# Substitutions in a minibinder against a Massilia NlpC/P60 domain-containing protein

Target, the NlpC/P60 domain-containing protein from Massilia: MPVDIDKFTKHLYDAADKHMHSHRKCGEYVRKALQAGGANFHGVYPPTGKEFGPALEMLGFHEITVKDPDKFNFIKGDVMVMQPHTDSTAGHVAAYDGKHWVSDFVQRDFWAGKAYRKERPHYAVYRY

Starting minibinder: QRERERRKERLYRLLMMMLYRKYYLKDYIRKRAEAGEPPDPAAEAALAAAEKVIRRLKEELRRMQ

Folding the sequences together gives this model.
């Protein structure tokens, strides 16, 4: 079943915290939004945000090369997956809704917070 | 019918397991390179094998659509 990108990204934005307050639930939020867009995970869910790549690939996303995410022209439905910064183990996952990067909160930019912006850990970007 | 759907579901689960294997192999290979260590030929071979299996599973699932 194809993923409905408009439903996916709308659900995510509608659910997300609009005041930039993370609830440490990025994976849960992105998964539920993908499911609202019709995604079927076949009962195998990513354990944490950093592990979303396999599920995205199964759902029909493909990895794209993003040399500089601060200057890249993302499109609605792009999903980023980020390895953890020094003080974290789960990493992060978020989707671009056409205007903002969104996870369990509406992010300031591609980077999920101050620590991610400072350390710039390894990331991958997936496109449907 | 029910057997076809059960087989399809099992193939999706196998595909997911292999996609996670690919992810963890790539993660290991990257971390090794970041640590300045030489490539691990067994991990490189395992990654190539995993990618081959993934392609075959995707093709089988496509044929069952």
């Amino acid at each position: 079943m194809p993923v409905d990108i408009d439903k996916f990204t709308k659900h995510l934005y509608d659910a997300a915290d609009k005041h930039m307050h993370s609830h440490r639930k990025c994976g849960e939020y992105v998964r539920k939004a993908l499911q609202a867009g019709g995604a079927n995970f076949h009962g195998v869910y990513p354990p944490t945000g950093k592990e979303f790549g396999p599920a995205l690939e199964m759902l029909g996303f493909h990895e794209i090369t993003v040399k500089d995410p601060d200057k890249f022209n993302f499109i609605k439905g792009d999903v980023m997956v980020m390895q953890p910064h020094t003080d974290s183990t789960a990493g992060h996952v978020a989707a671009y809704d056409g205007k903002h990067w969104v996870s369990d909160f509406v992010q300031r930019d591609f980077w999920a917070g101050k620590a991610y912006r400072k350390e710039r850990p390894h990331y991958a970007v997936y496109r449907y | 019918q029910r057997e076809r759907e059960r087989r399809k579901e099992r193939l999706y689960r196998l595909l997911m397991m292999m996609l996670y294997r690919k992810y963890y192999l790539k993660d290991y290979i990257r971390k090794r390179a970041e640590a300045g260590e030489p490539p691990d030929p067994a991990a490189e071979a395992a990654l190539a094998a995993a990618e081959k299996v993934i392609r075959r599973l995707k093709e089988e699932l496509r044929r069952m659509q």

The structures and binding effects described here, however plausible, were computed rather than measured.

## Round 1: p.Tyr23Lys

Tyr23, in the binder's first helix, lay against target Glu51 and Pro54 and hydrogen-bonded to Gln83 and the Lys50 backbone. Relative to the template (the best design so far), p.Tyr23Lys made the predicted interaction weaker and was discarded. Lysine kept all but the Gln83 bond, while binder Met16 lost target Pro54. A charged side chain may have suited this partly nonpolar surface poorly.

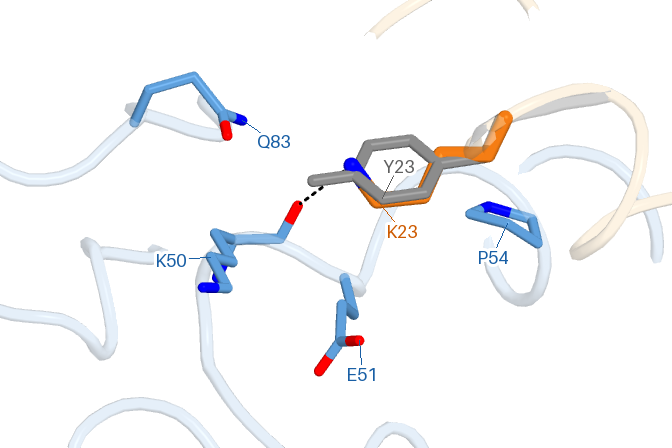
Binder p.Tyr23Lys near target Lys50, Glu51, Pro54 and Gln83, with the old side chain gray, the new orange and target residues blue. Dashes in these pictures mark polar contacts in a single prediction; a bond that most other predictions lack is treated as absent in the text.

## Round 2: p.Met16Leu

Binder Met16, also in the first helix, covered target Val44, Pro54, Ala55 and Met58. Introducing p.Met16Leu raised predicted binding, and this design became the template. Leucine gave up Ala55 but held the rest. Being less flexible than methionine, it probably fitted this hydrophobic patch with less loss of freedom.

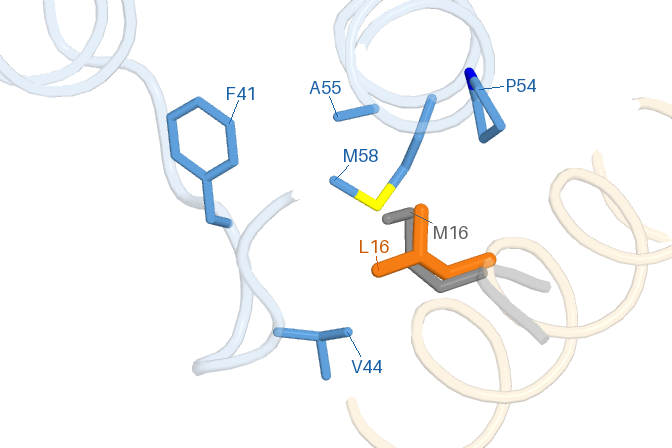
Binder p.Met16Leu among target Phe41, Val44, Pro54, Ala55 and Met58.

## Round 3: p.Leu19Met

A helical turn further along, binder Leu19 rested on target Pro54, Glu57 and Met58. Against p.Leu19Met, the template was predicted to be by far the better binder. Methionine reached the same residues, but binder Lys22 and Lys58 lost their salt bridges to target Glu57, and binder Tyr20 left target Pro47. The longer side chain may have unsettled its neighbors.

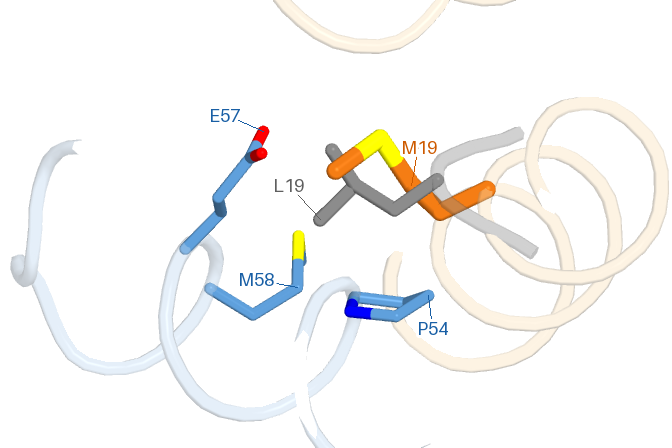
Binder p.Leu19Met beside target Pro54, Glu57 and Met58.

## Round 4: p.Leu15Asn + p.Tyr20Phe + p.Lys22Glu

Binder Leu15 touched target Met58, Tyr20 lay on Pro47 and Pro54, and Lys22 paired with Glu57. Together, the substitutions sharply lowered predicted affinity and were dropped. The complex could not be modelled reliably. A polar asparagine beside Met58 or a glutamate facing Glu57 could have been costly, but neither was tested alone.

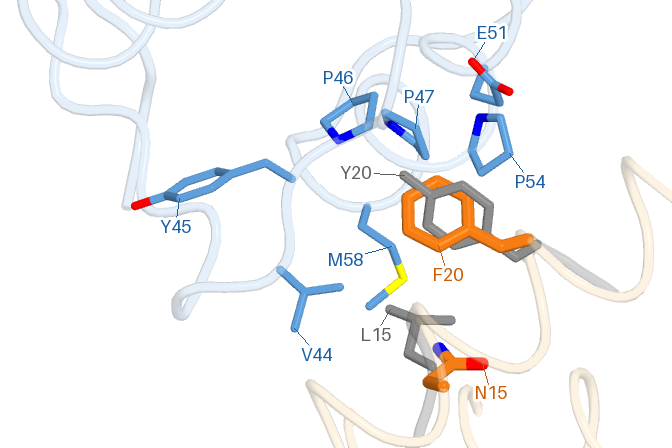
Binder p.Tyr20Phe and p.Leu15Asn with target Val44, Tyr45, Pro46, Pro47, Glu51, Pro54 and Met58.

## Round 5: p.Glu44Lys

Glu44, in the binder's second helix, had no lasting contact with the target. The substitution left predicted binding about unchanged and was not kept. Lysine made no stable contact either, which probably explained why reversing the charge mattered so little.

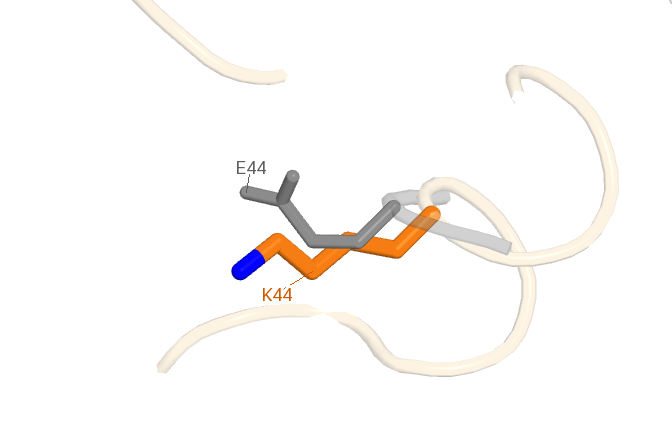
Binder p.Glu44Lys, with no target residue near enough to draw.

## Round 6: p.Tyr12Phe + p.Leu19Met + p.Tyr24Gln

Binder Tyr12 sat against target His42 and Met58, Leu19 against Pro54, Glu57 and Met58, and Tyr24 touched and hydrogen-bonded to Glu51. Relative to the template, this combination made the predicted interaction much weaker and was rejected. No dependable binding arrangement emerged. Round 3 suggested that p.Leu19Met could have sufficed, leaving the other contributions unknown.

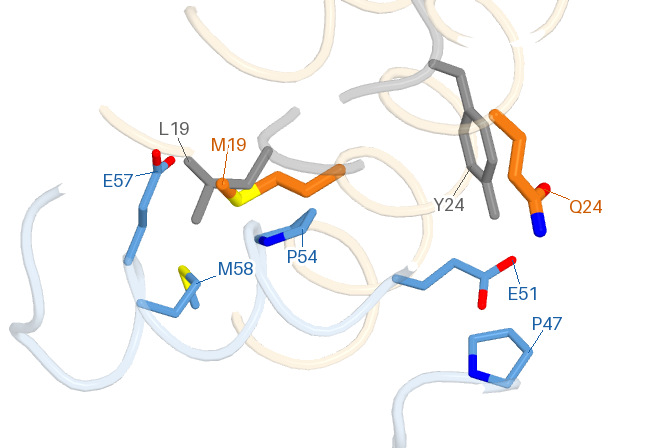
Binder p.Leu19Met and p.Tyr24Gln with target Pro47, Glu51, Pro54, Glu57 and Met58.

## Round 7: p.Tyr12Arg

Binder Tyr12 spanned the target's loop residue His42 and helix residue Met58. Introducing p.Tyr12Arg left predicted binding essentially intact, and the template stayed. Arginine kept Met58 but not His42, and binder Glu9 also stopped packing against that histidine. Arginine's long aliphatic stem apparently stood in for the ring beside Met58.

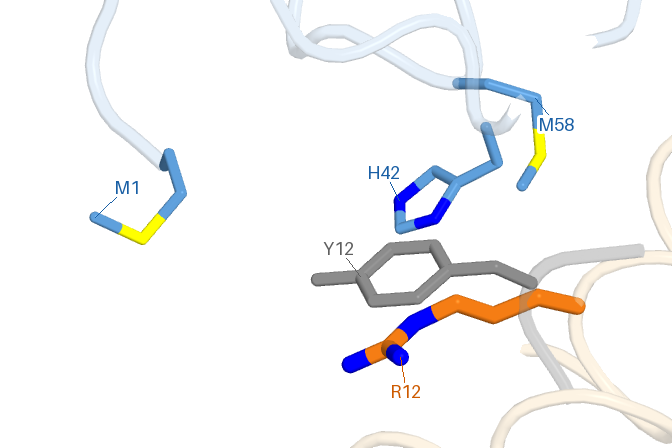
Binder p.Tyr12Arg near target Met1, His42 and Met58.

## Round 8: p.Tyr12Phe

This substitution removed only the hydroxyl from binder Tyr12, the neighbor of target His42 and Met58. The template remained the better predicted binder. Phenylalanine held His42 but lost Met58, and binder Lys58 lost its salt bridge to target Glu57. Read with round 7, this suggested that reaching Met58 mattered more than having a ring.

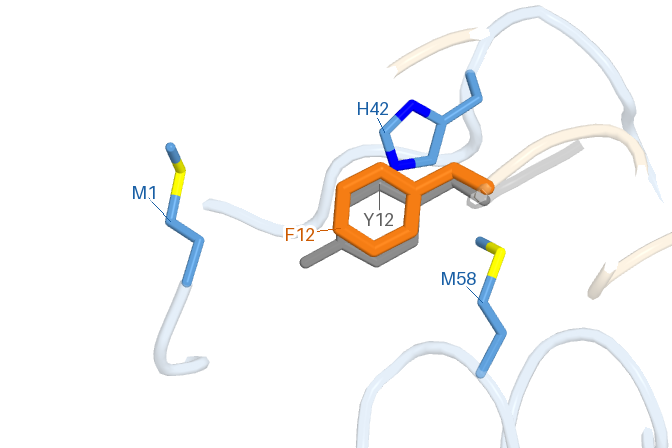
Binder p.Tyr12Phe near target Met1, His42 and Met58.

## Round 9: p.Arg13Lys

Binder Arg13 hydrogen-bonded to the backbone of target His42. The substitution kept predicted affinity about the same and was not adopted. Lysine only grazed His42, so the hydrogen bond seemed to contribute little.

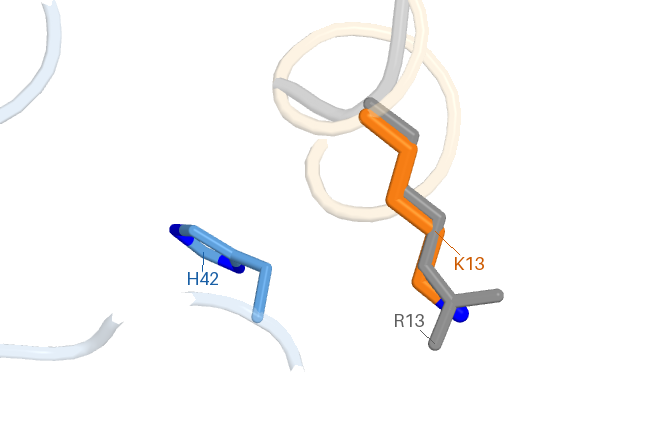
Binder p.Arg13Lys beside target His42.

## Round 10: p.Tyr12Leu + p.Arg13Asn + p.Tyr20Ile

Binder Tyr12 touched target His42 and Met58, Arg13 bonded to the His42 backbone, and Tyr20 covered Pro47 and Pro54. The combination weakened predicted binding and was set aside. Leu12 kept only Met58, Ile20 kept only Pro54, and Asn13 had no stable partner. Binder Glu9 also lost target His42, and Tyr23 lost Gln83. The smaller side chains together probably left the target's loops poorly held.

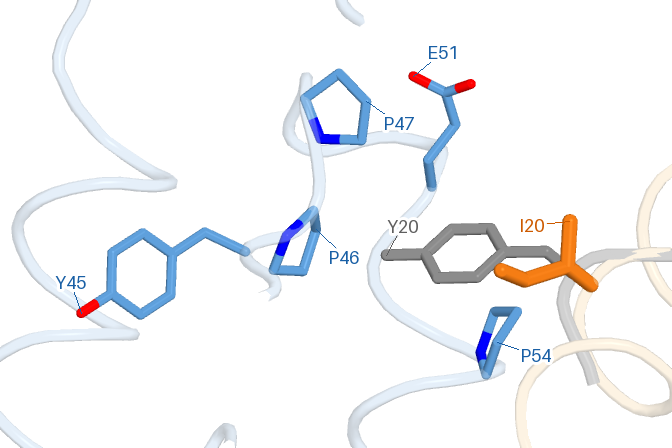
Binder p.Tyr20Ile with target Tyr45, Pro46, Pro47, Glu51 and Pro54.

## Round 11: p.Glu9Tyr + p.Leu16Ser + p.Lys22Ala

Binder Glu9 touched and hydrogen-bonded to target His42, Leu16 covered Val44, Pro54 and Met58, and Lys22 paired with Glu57. Relative to the template, these substitutions made the predicted interaction weaker and were not retained. Tyr9 merely brushed His42, Ser16 lost Pro54, Ala22 lost the salt bridge, and binder Tyr20 left target Pro47. Polar and hydrophobic contacts disappeared together, so their costs could not be separated.

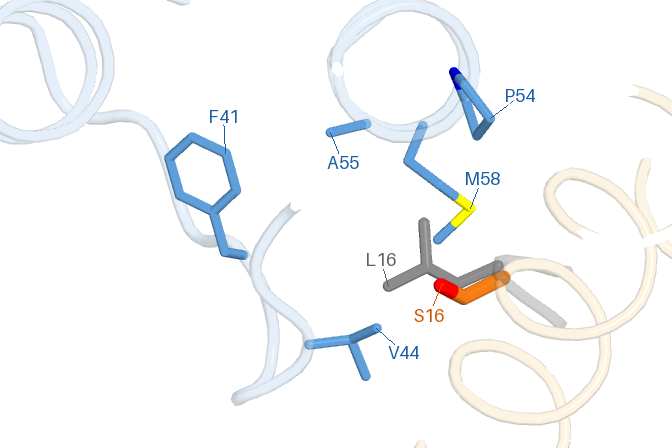
Binder p.Leu16Ser among target Phe41, Val44, Pro54, Ala55 and Met58.

## Round 12: p.Arg13His + p.Tyr23Met + p.Leu57Ile

Binder Arg13 bonded to the target's His42 backbone, while Tyr23 lay on Glu51 and Pro54 and bonded to Lys50 and Gln83. Binder Leu57, in the second helix, had no persistent target contact. Introducing all three raised predicted binding, giving a new template. His13 preserved the backbone bond, Met23 kept the packing without the hydrogen bonds, and Ile57 stayed out of the interface. Uncharged methionine may have suited Pro54 better than lysine had, but the contacts did not explain the gain, and no single substitution could be credited.

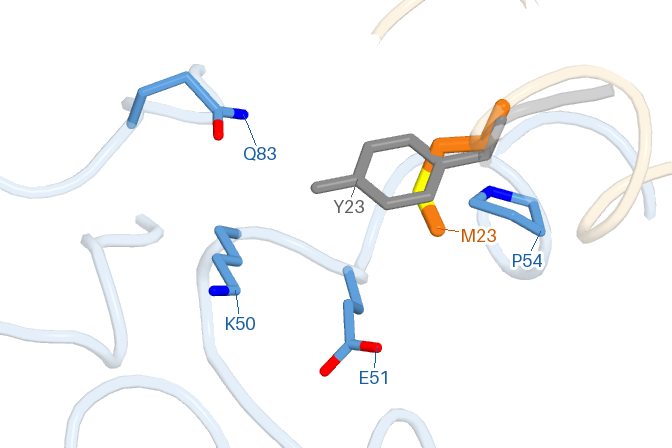
Binder p.Tyr23Met near target Lys50, Glu51, Pro54 and Gln83.

## Round 13: p.Leu15Met + p.Tyr24Trp + p.Arg30Ala

Binder Leu15 touched target Met58, Tyr24 hydrogen-bonded to Glu51, and Arg30 leaned on His122. The template was predicted to outperform this variant by a wide margin. Met15 still reached Met58, but Trp24 and Ala30 made no lasting contacts. Binder Tyr20 gained a bond to the target's Glu51 backbone, apparently too little to offset those losses or a poorer fit at position 15.

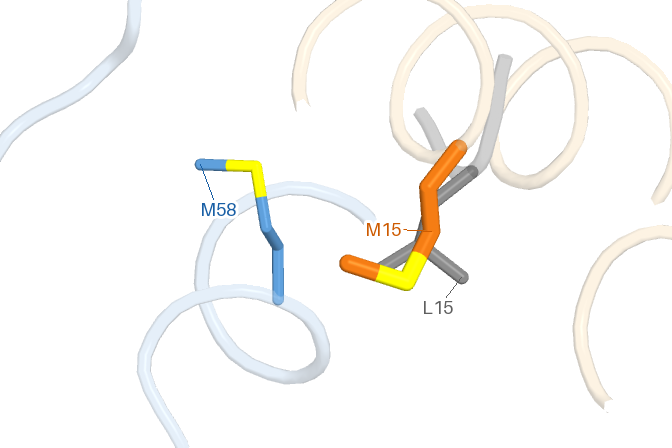
Binder p.Leu15Met beside target Met58.

## Round 14: p.Leu19Arg

Binder Leu19 lay against Pro54, Glu57 and Met58 on the target's helix. The substitution greatly lowered predicted affinity and was discarded. Arginine kept those neighbors and added a salt bridge to Glu57, and binder Tyr20 bonded to the target's Glu51 backbone. However, binder Lys22 and Lys26 lost their salt bridges to target Glu57 and Glu63, respectively. As in round 3, a longer side chain here seemed to disrupt the surrounding charge pairs.

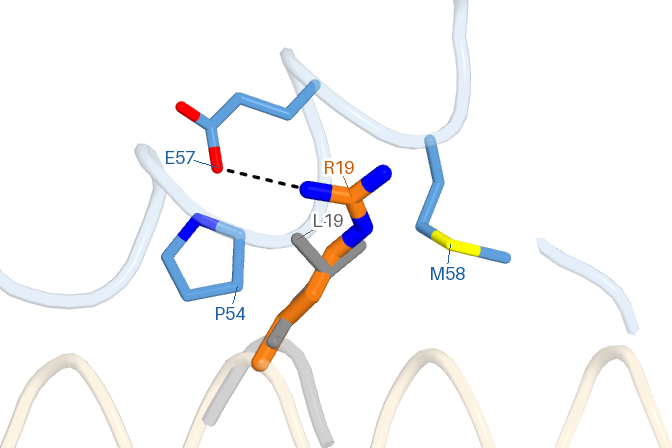
Binder p.Leu19Arg beside target Pro54, Glu57 and Met58.

## Round 15: p.Tyr12Arg + p.Leu16Tyr + p.Met23Phe

Binder Tyr12 touched target His42 and Met58, Leu16 covered Val44, Pro54 and Met58, and Met23 met Glu51 and Pro54. This set severely weakened predicted binding and was dropped. Arg12 and Phe23 kept their predecessors' contacts. Tyr16 traded Pro54 for Ala55 and bonded to the Val44 backbone, and Tyr20 bonded to the Glu51 backbone. Binder Glu9 lost its packing on target His42, and His13 its bond there. Since Arg12 had been tolerated earlier, bulk at position 16 was a plausible cause, though Phe23 could not be excluded.

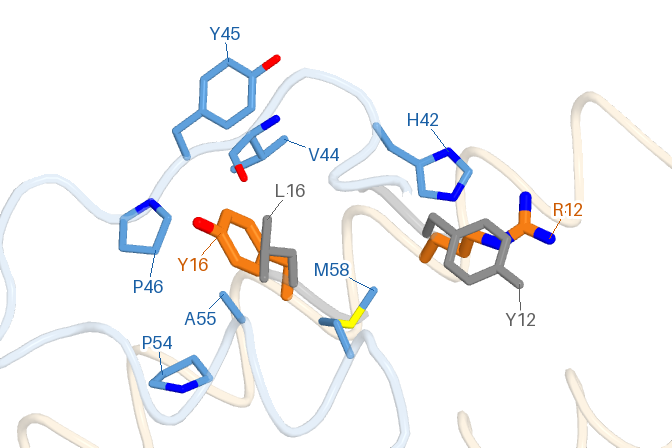
Binder p.Leu16Tyr and p.Tyr12Arg with target His42, Val44, Tyr45, Pro46, Pro54, Ala55 and Met58.

## Round 16: p.Leu16Ala

Binder Leu16 filled the space among target Val44, Pro54 and Met58. Relative to the template, p.Leu16Ala made the predicted interaction far weaker and was rejected. Alanine still touched Val44 and Met58 but, like serine and tyrosine, missed Pro54. Its lone methyl group probably left the patch underfilled.

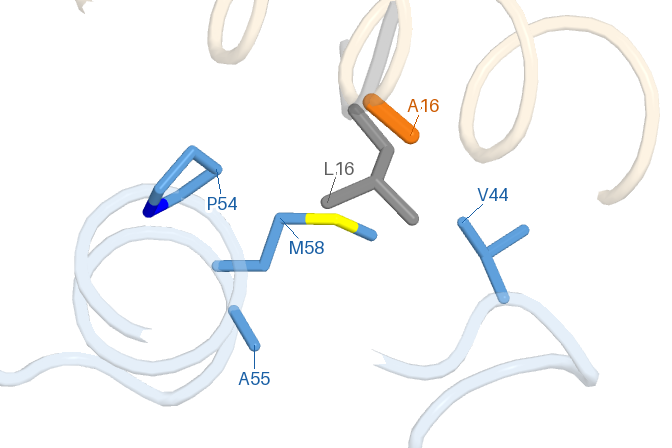
Binder p.Leu16Ala among target Val44, Pro54, Ala55 and Met58.

## The final design

The best design came from round 12 and carried p.Arg13His + p.Met16Leu + p.Tyr23Met + p.Leu57Ile. It was predicted to bind better than the starting minibinder, with a confidently modelled interface.

Final sequence: QRERERRKERLYHLLLMMLYRKMYLKDYIRKRAEAGEPPDPAAEAALAAAEKVIRRIKEELRRMQ

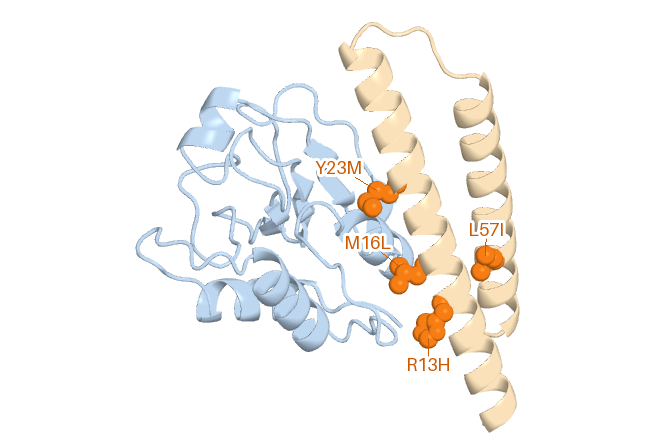
The final complex, with the target pale blue, the binder pale orange and side chains that differ from the start as orange spheres.

## What the predictions favored

The binder's first helix carried the interface, centered on target Val44, Pro54 and Met58. The predictions favored leucine at binder positions 16 and 19. At 16, methionine did less well and alanine far worse, and designs with serine or tyrosine also fell behind. At 19, methionine and arginine were both strongly disfavored despite keeping leucine's contacts. Position 12 accepted tyrosine or arginine, which both reached target Met58, while phenylalanine was disfavored. Position 23 worked with tyrosine or, in combination, methionine, but less well with lysine.

Around this core, the best design kept Leu15 on target Met58, Tyr20 on Pro47 and Pro54, Glu9 and His13 at His42, Tyr24 at Glu51 and Arg30 on His122. Binder Lys22 and Lys26 paired with target Glu57 and Glu63. These roles were less certain, mostly lacking a test in isolation, and binder positions 13 and 44 each tolerated lysine. Overall, the predictions favored snug hydrophobic packing with the flanking salt bridges intact, and disfavored adding a polar contact at the expense of that fit.